# Tuning a minibinder against a Lichenibacterium DUF1476 protein

The target is a DUF1476 domain-containing protein from Lichenibacterium, possibly just one domain of it: MTTFDDRERAFENLFAHDQDLAFRAQARRNRDIGLWAAGQLGQSGEAADLYASQVLMASVEKGGTEAVIAKVREDLARHGVAVSDHQIRHRMDEMLASAIDHVKHD

The starting design is an 85-residue helical minibinder: SESEEESEDEKEILILLLILAEAIKRIVDKIKKGDSGDNKKLFKRAKAAFRFFKRIAKGHKMDFKPELEKLAKKLKAMLKKAAKQ

Predicted starting complex, target first:
Amino acid sequence: MTTFDDRERAFENLFAHDQDLAFRAQARRNRDIGLWAAGQLGQSGEAADLYASQVLMASVEKGGTEAVIAKVREDLARHGVAVSDHQIRHRMDEMLASAIDHVKHD
Amino acid sequence: SESEEESEDEKEILILLLILAEAIKRIVDKIKKGDSGDNKKLFKRAKAAFRFFKRIAKGHKMDFKPELEKLAKKLKAMLKKAAKQ
């Protein structure tokens, strides 16, 4: 028998490591949008990995998703690539779904 | 020193831990310099990052690595000093 309380308890059990899983998913998403942006900047290999690490750093240092969007948009604009905040946010939302799936199966 | 035989997942986690540590250091430096009117917000952010650092390291059984243990102690000391500001 599934009740409203049973559903809530199942949700809480799924997130027994909720702070860890949520943070790891957000970190992976931020790294992934950084890798995408690095490609737009013409970077590959270690250069792309470094840029992605800097994007993740910005999210932790400056706080939240808006810091990531601003950095990526500004860096791309400086390189002559025009991408709106909405386009970046949309990509990040898709990447978050993938990141959640990845960390759950880790 | 760290083993280079770590799995790809362990490398990803280690990189995340190092990024968290560097971010904490940068936040604490901002608090010490007083270049922001948001030291309370900055300190909360640094504390949250350190909490994630510890949880992630323990959850992936990396908290016993000497390099990370030393780093955690350094970060804790930095946060204690920042709390007095």

The site is mostly helical. Target Phe23, Leu56, Met57 and Val60 offer a hydrophobic surface, accompanied by charged residues such as Asp20, Arg24, Arg28 and Glu61. The binder meets it mainly with helices 1 and 2. All structures and binding effects here come from computation, not experiment.

Each variant is made from, and compared with, the best design so far, called the working design.

## 1. I56L/A57L

This pair is predicted to strengthen binding and becomes the working design. In binder helix 2, Leu56 keeps isoleucine's contact with target Phe23 and also reaches Arg24, perhaps because its branch sits farther from the backbone. Position 57 stays off the target, though Leu57 could act through the fold. Elsewhere, binder Asp9 gains a hydrogen bond to target His102, and binder Leu16 reaches target Leu56.

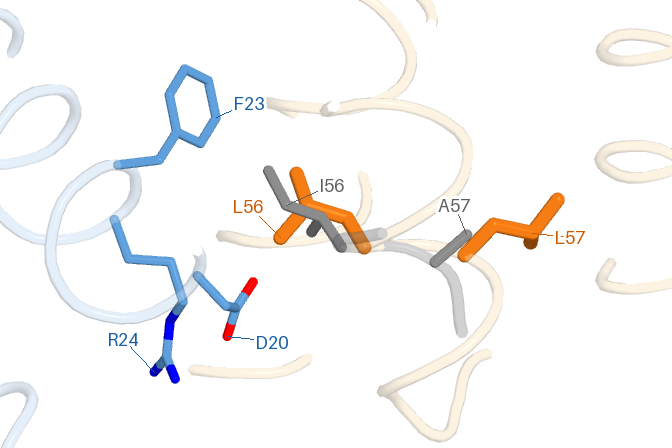
I56L/A57L near target Asp20, Phe23 and Arg24, with the old binder overlaid on the new pose, old side chains gray, new ones orange and target residues blue. The close-ups each come from a single predicted structure, whose polar contacts are dashed; the description keeps to bonds found in a majority of the models.

## 2. F43Y/G59R/K61D

These changes are predicted to be harmless but no real help, so they are not kept. Binder Arg59 forms a salt bridge with target Asp20, while binder His60 loses contact with target Arg24; the two effects may cancel. Binder positions 43 and 61 make no lasting contact before or after.

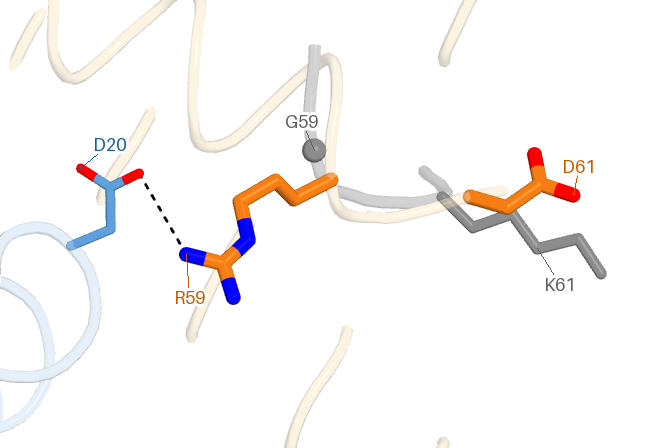
G59R and K61D, shown with target Asp20.

## 3. E5L/I19T/R55E

The predicted effect is negative. In binder helix 1, the smaller, more polar Thr19 keeps target Leu56 and Met57 but loses Ser53. Binder Glu55 gives up arginine's hydrogen bond to target Gln19 and puts a negative charge beside Asp20. Either could be costly. Binder Leu5 loses only a glancing contact with target His102.

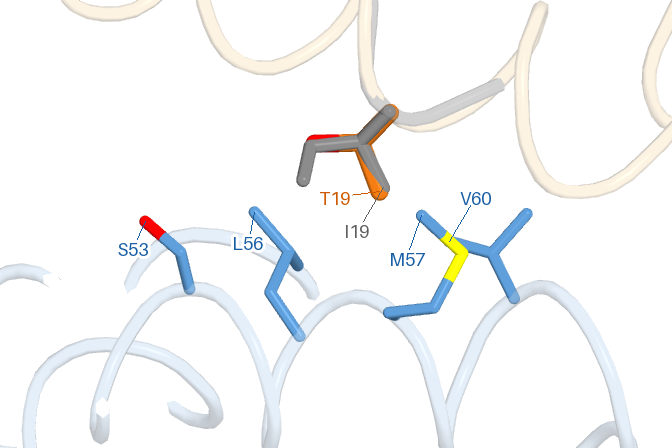
I19T beside target Ser53, Leu56, Met57 and Val60.

## 4. E12R/H60Y

Affinity is expected to fall sharply, and the binder can no longer be placed reliably. Binder Glu12 had a salt bridge with target Arg28, which an arginine would probably repel. Binder His60, in a loop, hydrogen-bonded to target Asp20 and lay against Arg24, an arrangement the longer tyrosine may not reproduce.

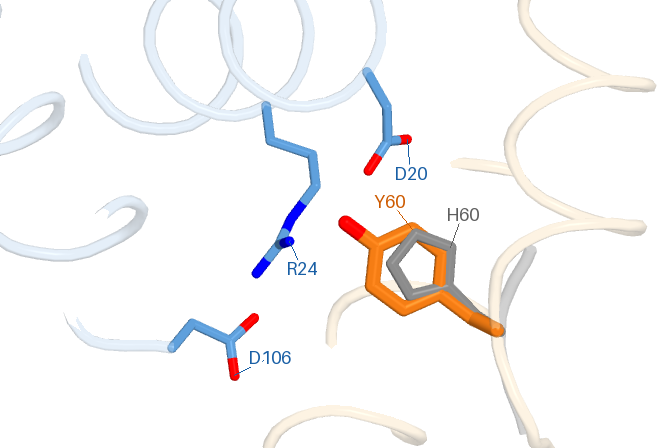
H60Y overlaid on the earlier pose, with target Asp20, Arg24 and Asp106.

## 5. I13Y/I19M

This variant is predicted to be very harmful, and its binding geometry is uncertain. Binder Ile13 rested against target Arg24, and binder Ile19 against target Ser53, Leu56 and Met57. Both replacements are largely hydrophobic, so shape may be the problem: a bulky ring and a long flexible chain replace compact, branched side chains.

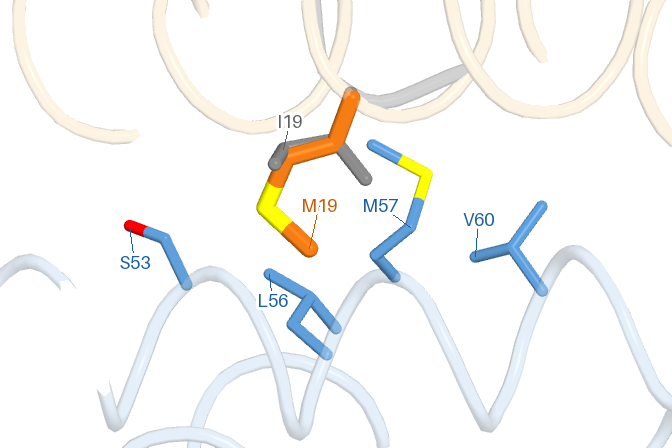
I19M superimposed on the earlier pose, near target Ser53, Leu56, Met57 and Val60.

## 6. D9E/R51K

The pair is predicted to weaken binding. Binder Asp9 hydrogen-bonded to target His102, despite the like charge of nearby Asp106; the longer Glu9 forms a salt bridge with target Arg24 instead. Binder position 51 stays out of contact. Binder Arg45 gains a hydrogen bond to the backbone of target Lys62, while binder Leu16 loses target Leu56. These contacts don't clearly explain the decline.

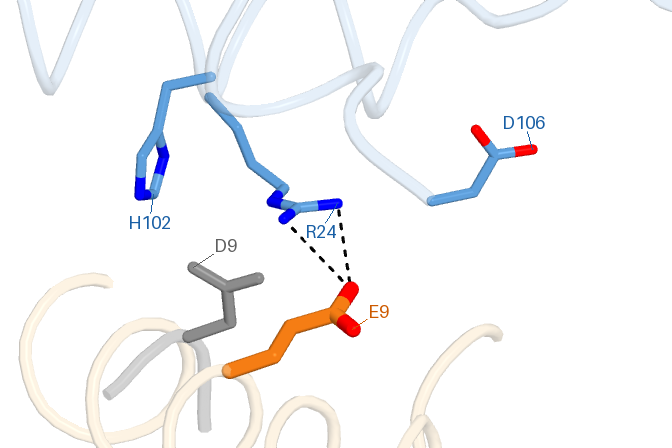
D9E with target Arg24, His102 and Asp106.

## 7. D9K/H60Y

The predicted effect is strongly negative. Binder Lys9 loses the bond to target His102 and lies against Arg24, positive beside positive. Binder Tyr60 keeps neither of histidine's contacts with target Asp20 and Arg24, and binder Leu16 again loses target Leu56. Repulsion and a detached loop residue could both contribute.

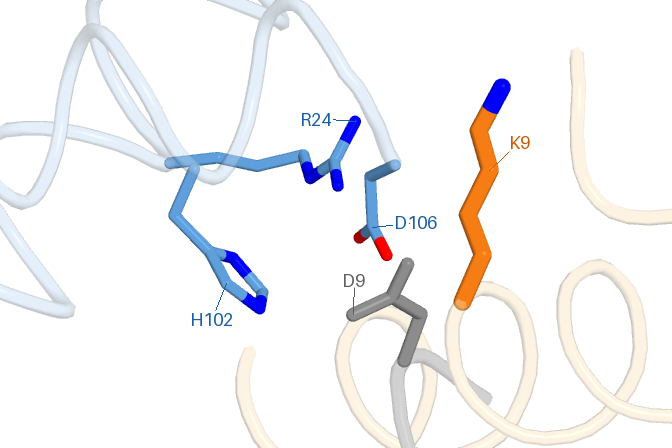
D9K among target Arg24, His102 and Asp106.

## 8. D9R/L20D/R55I

These changes are expected to reduce affinity greatly, leaving no dependable model of the complex. Binder Leu20 sat against target Phe23 and Val60, where burying an aspartate would probably be expensive. Binder Arg9 brings positive charge near target Arg24, and binder Ile55 cannot make arginine's hydrogen bond to target Gln19. Their separate effects are unknown.

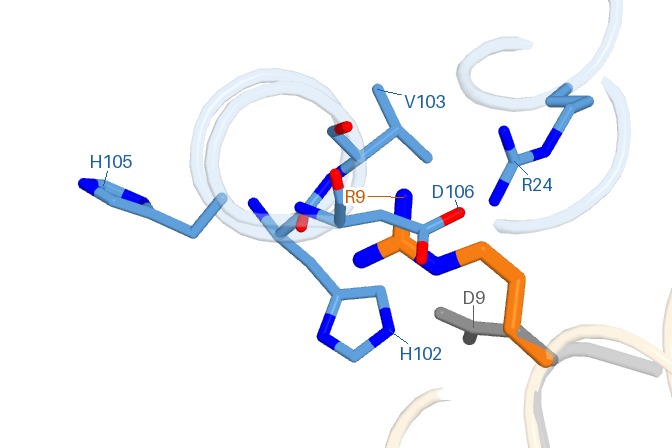
D9R laid onto the earlier pose, with target Arg24, His102 and Asp106.

## 9. L20W/A23L

Binding is predicted to weaken severely, with no clear placement of the binder. Binder Leu20 met target Phe23 and Val60, while binder Ala23, one turn along helix 1, met target Val60 and Glu61. Enlarging both plausibly overfills a close fit, even though the new side chains are hydrophobic.

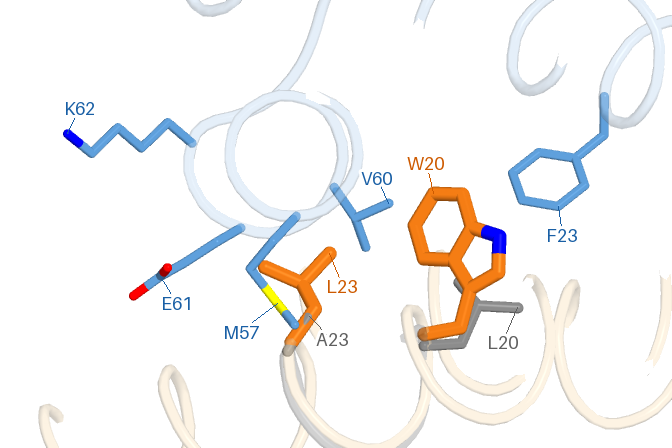
L20W/A23L overlaid on the earlier pose, near target Phe23, Met57, Val60 and Glu61.

## 10. R26W/K30R/H60Y

This combination is predicted to be very harmful, and the pose becomes unreliable. Binder Arg26 and Lys30 both formed salt bridges with target Glu61, and Arg26 also touched Met57. Arg30 retains the charge, but Trp26 does not. Replacing binder His60 again puts its contacts with target Asp20 and Arg24 at risk.

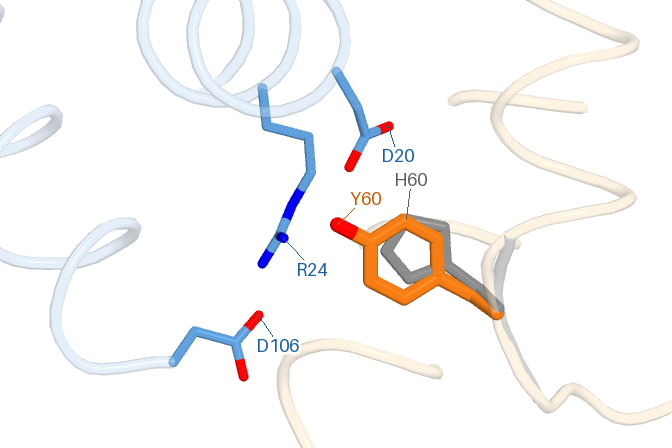
H60Y placed on the earlier pose, beside target Asp20, Arg24 and Asp106.

## 11. F52M/K65R

The predicted effect is positive, and both changes join the working design. Binder Phe52 touched target Phe23; Met52 touches Gln19 as well, perhaps because a flexible chain follows this surface better than a ring. Binder position 65, in helix 3, stays off the target. The gain comes even though binder Asp9 and Leu16 lose their contacts with target His102 and Leu56, respectively.

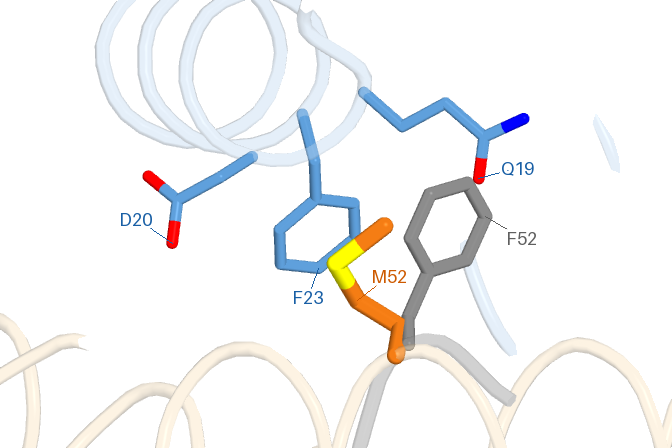
F52M next to target Gln19, Asp20 and Phe23.

## 12. D9I/I27Q/R55Y

A large drop in affinity is expected, and no trustworthy pose emerges. Binder Ile9 removes a like charge near target Asp106, but any benefit is hidden. Binder Gln27 replaces an isoleucine that lay against target Glu61. Binder Tyr55 puts a rigid ring where arginine hydrogen-bonded to target Gln19 and touched Asp20. Which change matters most is unclear.

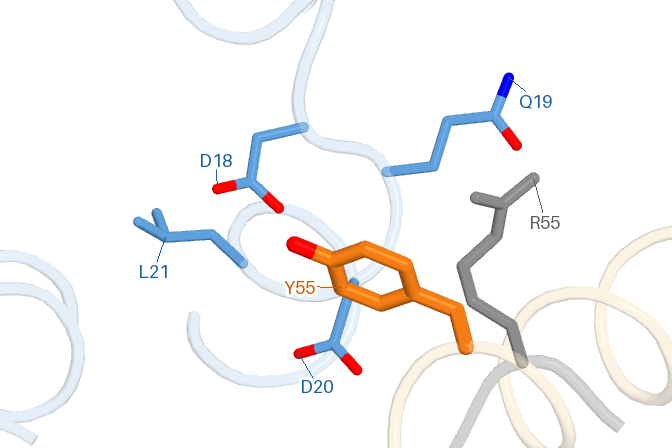
R55Y superimposed on the earlier pose, with target Asp18, Gln19, Asp20 and Leu21.

## 13. L16I/D35E

Predicted binding is essentially unchanged, and the working design stays. Binder Ile16 touches target Phe23 and Ala27 just as leucine did, suggesting that either shape fits. Binder loop position 35 remains out of contact. Other contacts shuffle: for example, binder Ile15 reaches target Arg31, while binder Ala23 loses target Glu61.

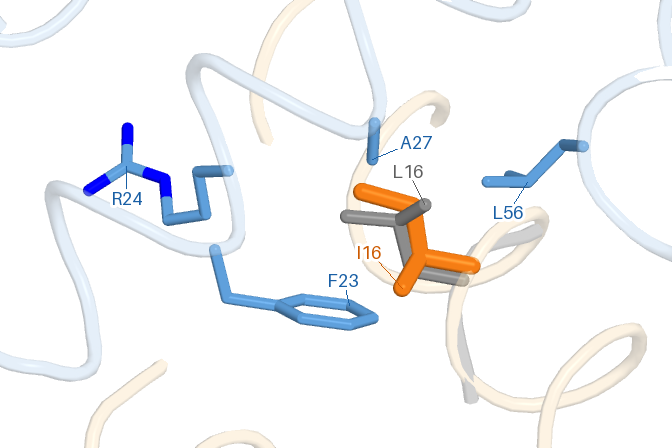
L16I with target Phe23, Arg24, Ala27 and Leu56.

## 14. E12R/I19E/A23K

This variant is predicted to weaken binding drastically, and its docking is unresolved. Binder Arg12 reverses the charge that paired with target Arg28. Binder Glu19 puts an acid where isoleucine met target Leu56 and Met57, and binder Lys23 needs far more room than alanine did beside target Val60 and Glu61. Any of these could disrupt helix 1's fit.

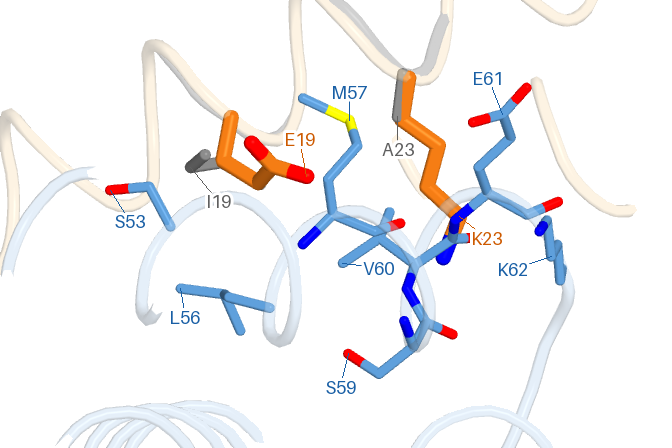
I19E/A23K laid onto the earlier pose, near target Leu56, Met57, Val60 and Glu61.

## 15. R55Y/L56M

The pair is expected to reduce affinity. Binder Tyr55 only brushes target Ala16, abandoning arginine's contacts with Gln19 and Asp20. Binder Met56 keeps target Phe23 but loses Arg24. Binder Asp9 and Leu16 regain target His102 and Leu56, respectively, which apparently does not make up for the looser fit of helix 2.

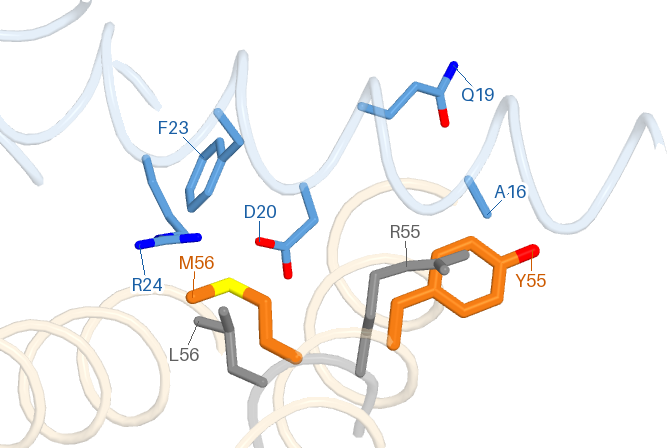
R55Y/L56M with target Ala16, Gln19, Asp20, Phe23 and Arg24.

## 16. D9R/I27N

The predicted effect is heavily negative, with the binder's position left in doubt. Binder Arg9 might complement target Asp106, but it could also run into Arg24, as lysine did. Binder Asn27 replaces the isoleucine against target Glu61 with a polar residue less suited to a helix.

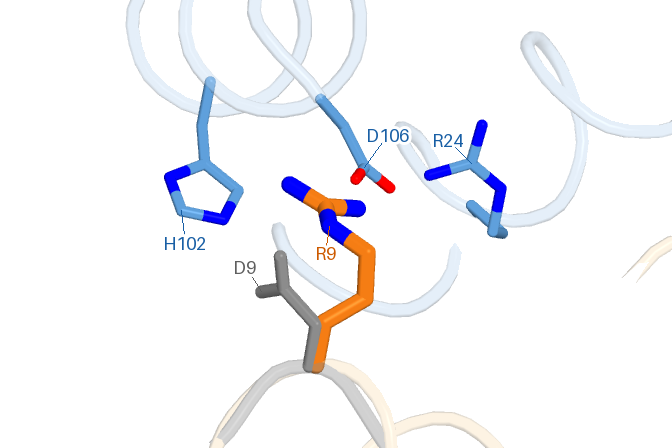
D9R overlaid on the earlier pose, among target Arg24, His102 and Asp106.

## 17. E2D/I15Y/R55I

These changes are predicted to be helpful and are carried forward. Binder Ile15 had no lasting contact, whereas Tyr15 lies against target Arg31, Ser53 and Leu56 and hydrogen-bonds to Ser53. That added surface is the likeliest source of the gain, though it is not tested alone.

Binder Ile55 still touches target Gln19 and Asp20 without arginine's hydrogen bond, so that bond looks dispensable, and variant 8 probably suffered from its other changes. Binder Leu16 shifts from target Ala27 to Arg24, and binder position 2 stays off the target.

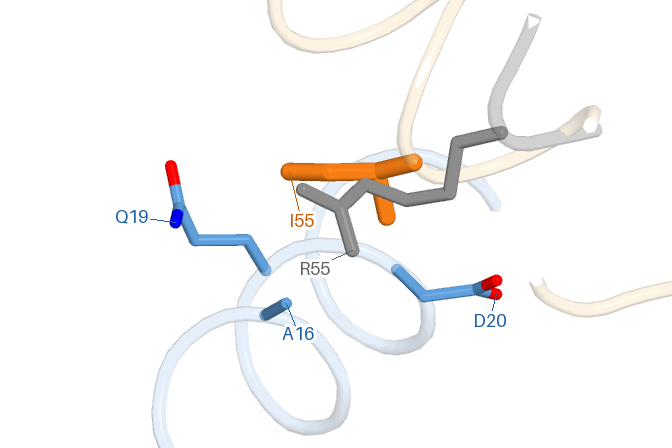
R55I beside target Ala16, Gln19 and Asp20.

## 18. A23G/L56D

This pair is predicted to be very harmful, and no reliable complex results. Binder Gly23 removes the methyl group that met target Val60 and Glu61 and may loosen helix 1. Binder Asp56 replaces leucine's contact with target Phe23 and Arg24 with a charge close to both Phe23 and Asp20, probably a poor exchange.

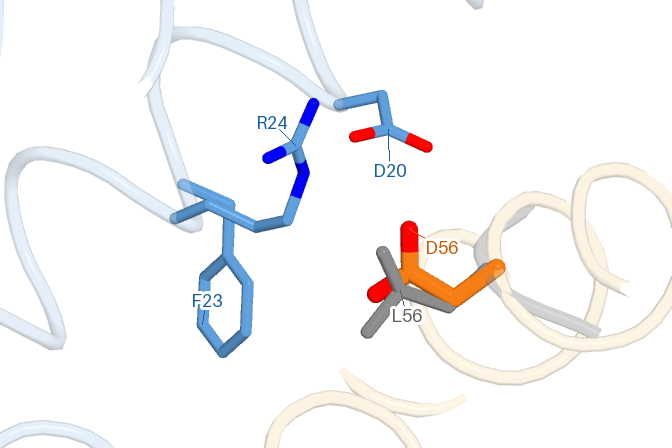
L56D superimposed on the earlier pose, with target Asp20, Phe23 and Arg24.

## The final design

Variant 17 is the overall best, carrying E2D/I15Y/F52M/R55I/I56L/A57L/K65R. It is predicted to bind far better than the start, through a confidently modelled interface.

Its sequence is: SDSEEESEDEKEILYLLLILAEAIKRIVDKIKKGDSGDNKKLFKRAKAAFRMFKILLKGHKMDFRPELEKLAKKLKAMLKKAAKQ

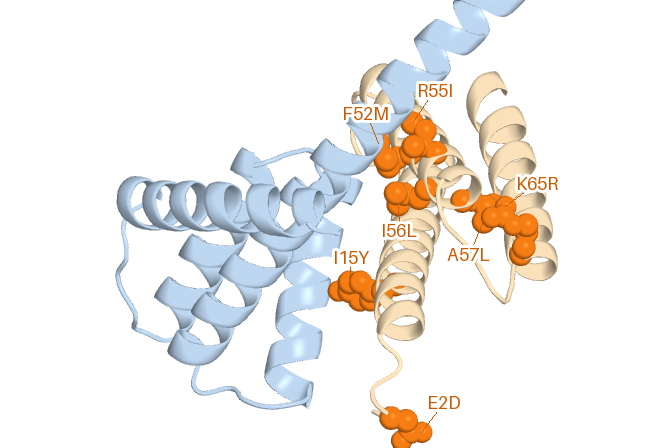
The whole final complex, with the target pale blue, the binder pale orange and side chains that differ from the start as orange spheres.

## What this target wants

The predictions favor a closely fitted hydrophobic center. Binder Leu16, Leu20, Met52 and Leu56 surround target Phe23, while binder Ile19 covers target Leu56 and Met57. Binder position 23 appears to suit alanine against target Val60 and Glu61. At the edges, they favor binder Tyr15 reaching target Arg31 and Ser53, and binder Ile13 against target Arg24. Binder position 55 can be isoleucine, keeping contact with target Gln19 and Asp20.

The favored designs also retain binder Arg26 and Lys30 as positive partners for target Glu61, with binder Ile27 alongside and binder Arg45 bonding to that glutamate's backbone. Binder His60 holds target Asp20 and Arg24. Binder Asp9 and Glu12 also seem worth keeping, since every variant replacing either fares worse, although Glu12's salt bridge is absent from the final model.

Because changes always come in groups, the cautions are inferences. On the binder, the predictions argue against charges at 19, 20, 23 or 56, extra bulk at 13, 20 and 23, positive residues at 9 or 12, polar amides at 27, and tyrosine at 55 or 60. Overall, they favor extending well-fitted contact over simply adding salt bridges.